Researcher: The target is a bacterial UPF0175 family protein.

Target sequence: MNTVTLNLRLPQDVYLALQSSGLNRDQLEAQASRDMAVQLYTEGRLSLGKAAKMAGLPISAFWLSLVERGIPVFDYTEEDYEEDLAVVNRWVGDTA

Starting binder: MSRSSRSSSRRERLEEQARQTLSMIGRREERLRRVPSEEARELLEDYEEFSEELREILRRLAS

Modeller: All structures and binding outcomes here are computed estimates, untested by experiment.

Researcher: Binder L14 rests against target V67, while Q20 has no steady partner. Do L14I and Q20R leave the target bound more firmly?

Modeller: Yes, more firmly, as modelled, so this variant becomes the running best. I14 meets target W63 and L64, and R20 forms a salt bridge with target D75. Either hydrophobic fit or charge pairing could be responsible.

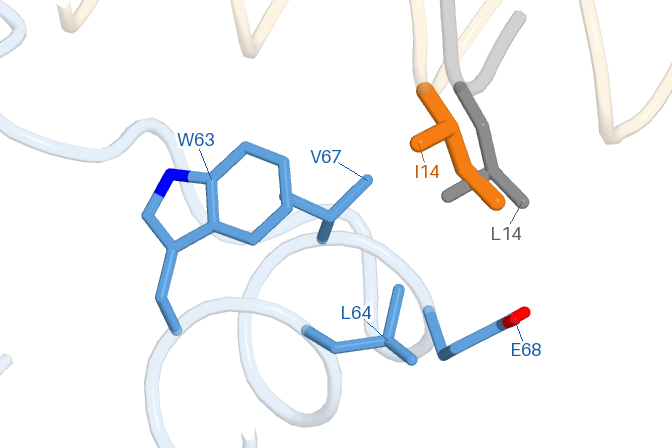
L14I is shown with the old side chain gray, the new one orange, and target W63, L64, V67 and E68 blue. The close-ups each come from a single predicted structure, whose polar contacts are dashed; the description keeps to bonds found in a majority of the models.

Researcher: Binder T21 and Y47 hydrogen-bond to target W63 and D84 respectively; T21 and I25 touch target F74. Is combining T21S, I25A and Y47N favourable or unfavourable?

Modeller: Strongly unfavourable in the prediction, with no reliable binding arrangement. All three side chains shrink, but their effects cannot be separated.

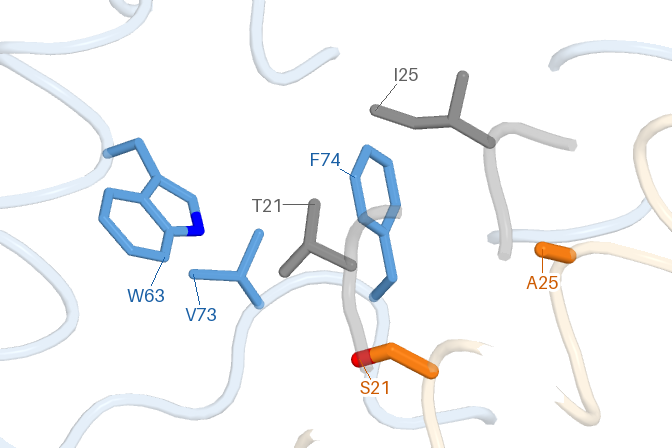
T21S and I25A are laid onto the earlier pose beside target W63, V73 and F74.

Researcher: Binder R20 pairs with target D75, and loop residue P36 grazes target W91. R20H with P36L would impair recognition: true or false?

Modeller: True, predicted recognition suffers badly, and the binder's placement is uncertain. Losing proline's rigidity might contribute.

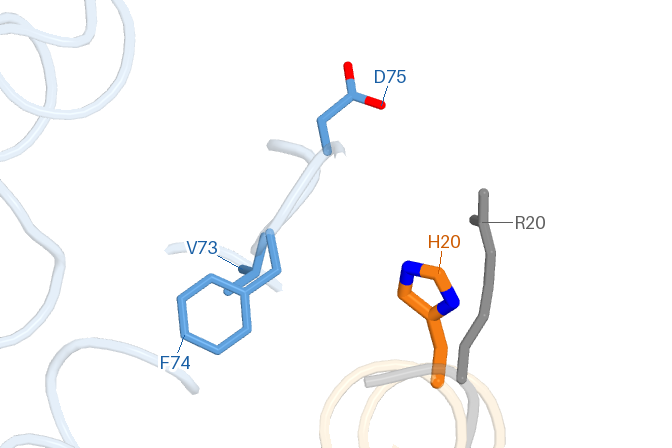
R20H appears with target V73, F74 and D75.

Researcher: Binder Q17 contacts target V67, V35 contacts target V88 and W91, and L54 contacts target W63. How do Q17S, V35I and L54F change binding?

Modeller: They sharply erode predicted binding, leaving no trustworthy contacts. Phenylalanine may crowd target W63.

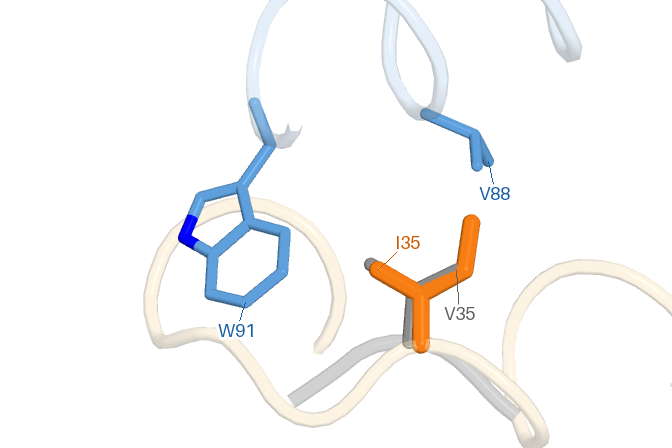
V35I is overlaid on the earlier pose near target V88 and W91.

Researcher: Binder R13 brushes target V67 and E68, P36 brushes target W91, and F50 nestles among target L48, I59, S60 and W63. Do R13L, P36M and F50Y impair binding?

Modeller: Yes, modelled binding is severely impaired, with no clear docking. Tyrosine's hydroxyl may suit that largely hydrophobic pocket poorly.

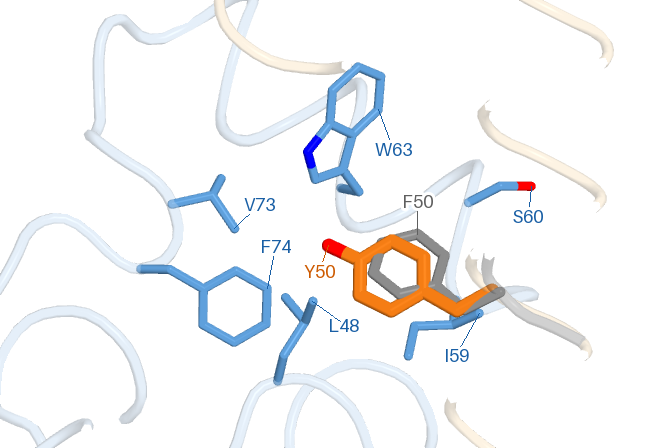
F50Y is overlaid on the earlier pose among target L48, I59, S60 and W63.

Researcher: Binder A18 lies against target W63, R31 skims target Y81, and F50 fills that pocket. What do A18R, R31Y and F50H do to the complex?

Modeller: They are predicted to weaken it greatly. The geometry is unresolved, but arginine and histidine could bring unwelcome polarity around target W63.

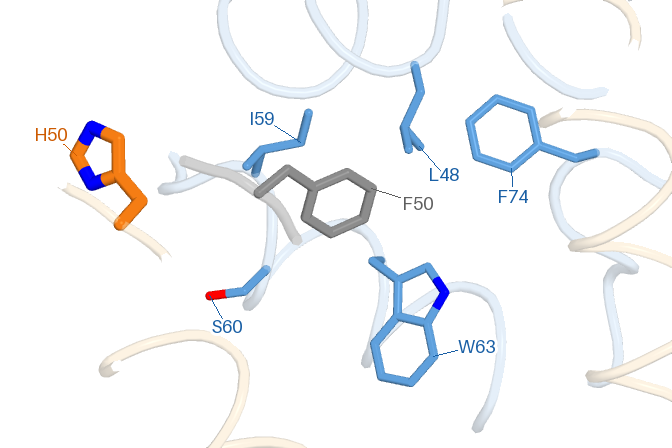
F50H is placed on the earlier pose near target L48, I59 and W63.

Researcher: Binder R20 pairs with target D75, E53 hydrogen-bonds to target S60, and I57 touches target W63. Do R20K, E53S and I57Y give a firmer hold than the running best?

Modeller: No, a far looser one is expected, with no dependable pose. Serine may fall short of target S60, and tyrosine may be too bulky.

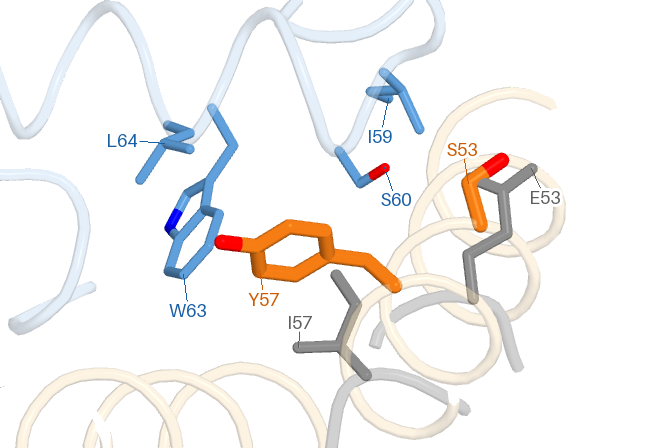
E53S and I57Y appear with target I59, S60, W63 and L64.

Researcher: Binder T21 and F50 both contact target W63, from different helices. Is T21W with F50H favourable or unfavourable?

Modeller: Very unfavourable, as computed, and no convincing interface emerges. Tryptophan removes threonine's hydrogen-bonding hydroxyl and may not fit.

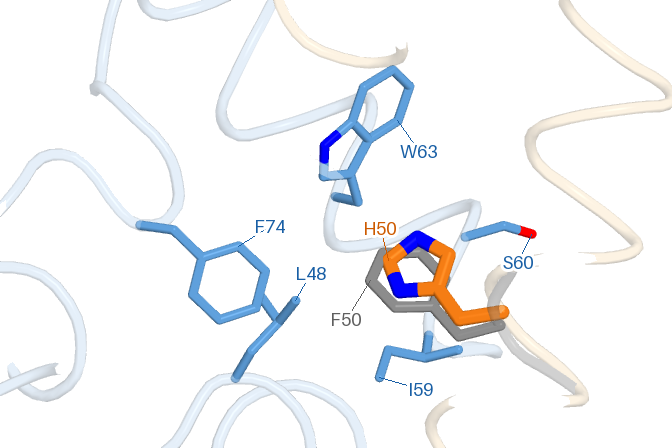
F50H is superimposed on the earlier pose beside target I59, W63 and F74.

Researcher: Binder Q17 meets target V67, A18 and F50 meet target W63, and R31 grazes target Y81. Q17D, A18K, R31I and F50L would impair recognition: true or false?

Modeller: True, modelled recognition falls steeply, leaving the contacts unknown. A long, charged lysine replacing the small alanine is one possible cause.

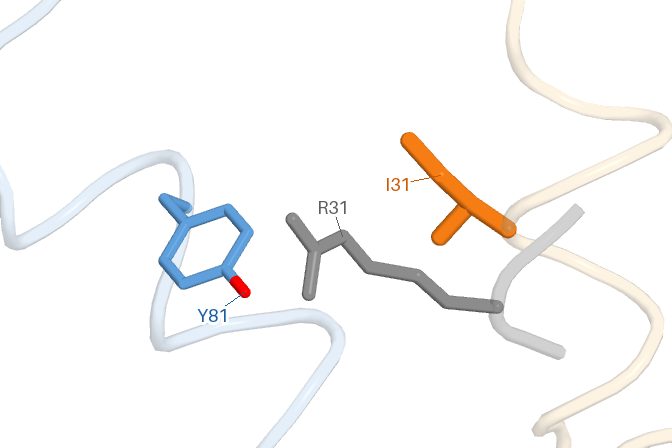
R31I is laid onto the earlier pose beside target Y81.

Researcher: Binder A18 and I57 touch target W63, M24 touches target F74, and E53 bonds to target S60. How do A18L, M24R, E53N and I57V change binding?

Modeller: They erode it heavily in the prediction, with no settled placement. Packing around both target aromatics may be disturbed.

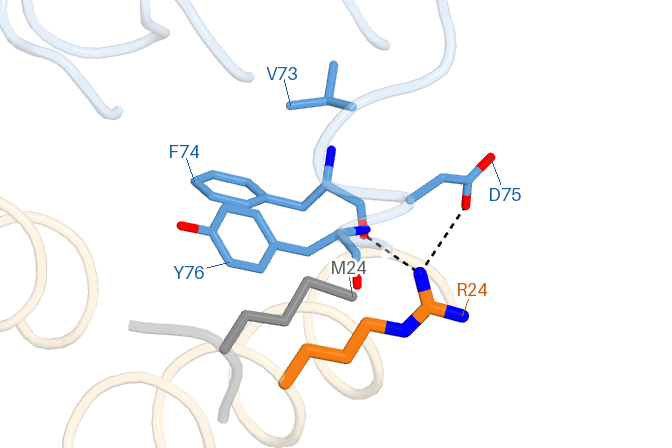
M24R appears with target V73, F74, D75 and Y76.

Researcher: Binder R31 skims target Y81, P36 and S37 adjoin target W91, and L54 contacts target W63. Do R31F, P36V, S37F and L54Y impair binding?

Modeller: Yes, predicted binding is much poorer and the pose doubtful. An aromatic at binder position 54 is again a suspect, though the loop also changes.

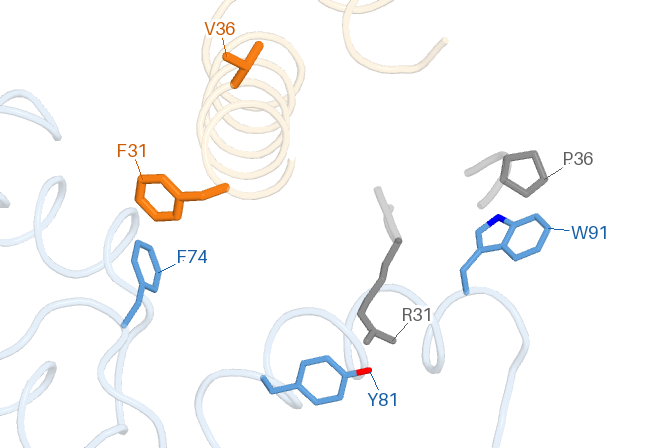
R31F and P36V are overlaid on the earlier pose with target F74, Y81 and W91.

Researcher: Binder R20 pairs with target D75, and I25 leans on target F74. What do R20I and I25K do to the complex?

Modeller: They weaken the modelled complex drastically, leaving its arrangement unclear. Lysine's charge may be poorly accommodated at that nonpolar contact.

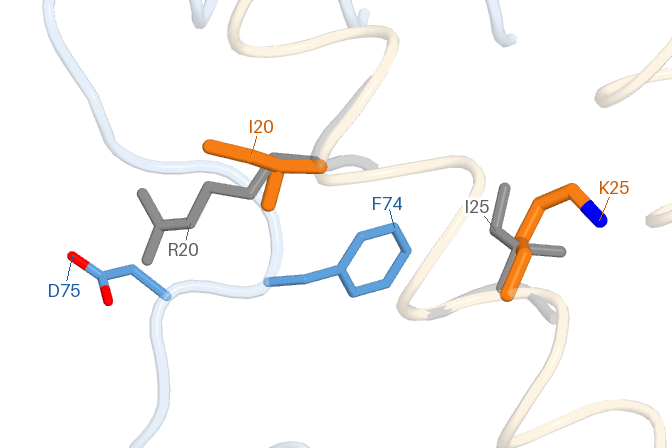
R20I and I25K are placed on the earlier pose beside target F74 and D75.

Researcher: Binder R28 touches target F74 and Y76 and pairs with target D84; L32 grazes target V88, and S37 meets target W91. Do R28F, L32R and S37I tighten binding?

Modeller: No, it is expected to be far looser, without a credible pose. Losing a positive charge near the target's acidic helix may matter.

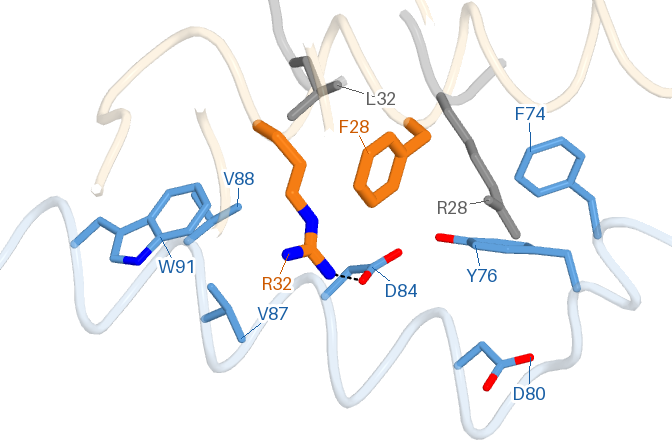
R28F and L32R appear with target F74, Y76, D84 and V88.

Researcher: Binder T21 hydrogen-bonds to target W63, and R28 bridges to target D84. Is T21M with R28W favourable or unfavourable?

Modeller: Highly unfavourable by prediction, with no reliable structure. Both substitutions trade a polar partner for hydrophobic bulk, which plausibly explains it.

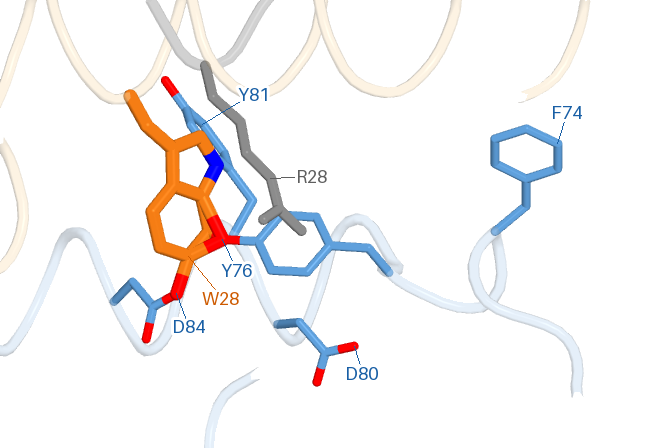
R28W appears with target F74, Y76, D80 and D84.

Researcher: Binder T21 contacts target W63 and F74, D46 lacks a steady partner, and F50 contacts target L48, I59, S60 and W63. T21S, D46E and F50L would impair recognition: true or false?

Modeller: False; predicted recognition improves greatly, making this the running best. S21 keeps the hydrogen bond to target W63. E46 hydrogen-bonds to target S47 and the G49 backbone, and L50 meets target I59, S60, W63 and F74. Binder Y47 and E49 gain contacts with target F74 and I59 respectively, while V35 and S37 release target W91.

Glutamate's extra reach probably helps, although no variant isolates it. T21S and F50L both appeared in much poorer variants, so a poor combination need not condemn each member.

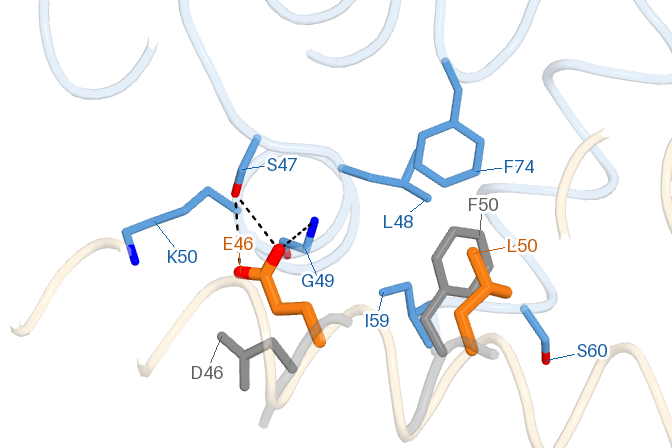
F50L and D46E appear with target S47, G49, I59, S60 and F74.

Researcher: Binder S2 and E16 have no steady partners, R20 now bonds to the target V73 backbone, and I57 only brushes target W63. How do S2P, E16R, R20V and I57L change binding?

Modeller: They boost predicted binding, and all carry forward. L57 settles against target W63, and binder R27 gains a salt bridge and a backbone hydrogen bond with target D80. P2, R16 and V20 make no lasting contact, so leucine's fit and the new charge pair are plausible contributors.

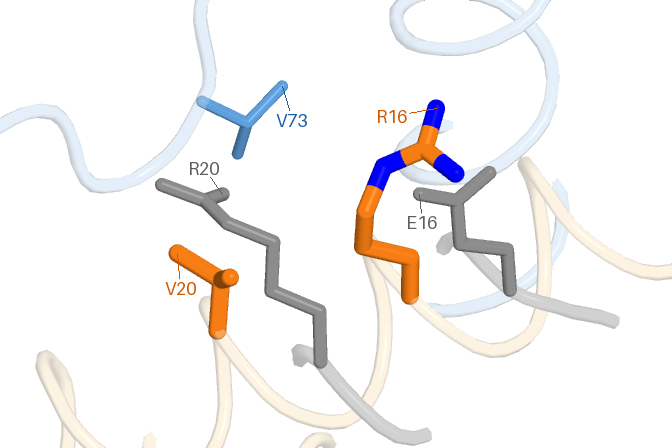
R20V and E16R appear with target V73.

Researcher: Binder I25 touches target F74, while R6, E38 and E52 lack steady contacts. Do R6A, I25A, E38P and E52R impair binding?

Modeller: No; computed binding is about the same, and the running best stays. A25 only grazes target F74, and the other new residues have no steady partners. Binder R28 gains a salt bridge to target D80, perhaps offsetting R27's reduced contact there and L50's lost contact with target S60.

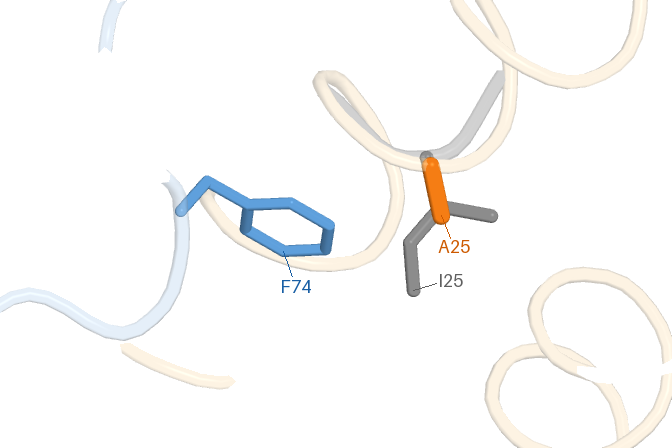
I25A appears beside target F74.

Researcher: Which design is best overall?

Modeller: The one carrying S2P, L14I, E16R, Q20V, T21S, D46E, F50L and I57L. It is predicted to bind far better than the start, with a confidently modelled interface.

Final binder: MPRSSRSSSRRERIERQARVSLSMIGRREERLRRVPSEEARELLEEYEELSEELRELLRRLAS

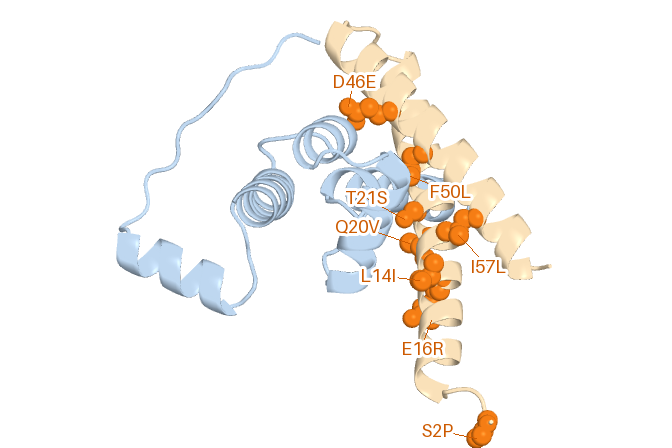
The final complex shows the target pale blue, the binder pale orange, and side chains differing from the start as orange spheres.

Researcher: What does this target want from a binder?

Modeller: The predictions favor two helices covering target W63 and F74. Binder I14, A18, L50, L54 and L57 supply aliphatic packing around W63, with a small hydroxyl at position 21 for hydrogen bonding. Binder M24, I25, R28 and Y47 cover F74, although position 25 can tolerate alanine.

Around that core, they favor binder glutamates at 46 and 53, reaching target S47, G49 and S60, along with complementary charges. Binder R27 and R31 face target D80 and E83, R10 and R13 face target E68, and E42 faces target K50.

They disfavor variants with bulky residues at binder positions 18 or 21, aromatics at 28 or 54, polar rings at 50, or positive charges at 24 or 25. Those substitutions always came with others, so each warning is an inference.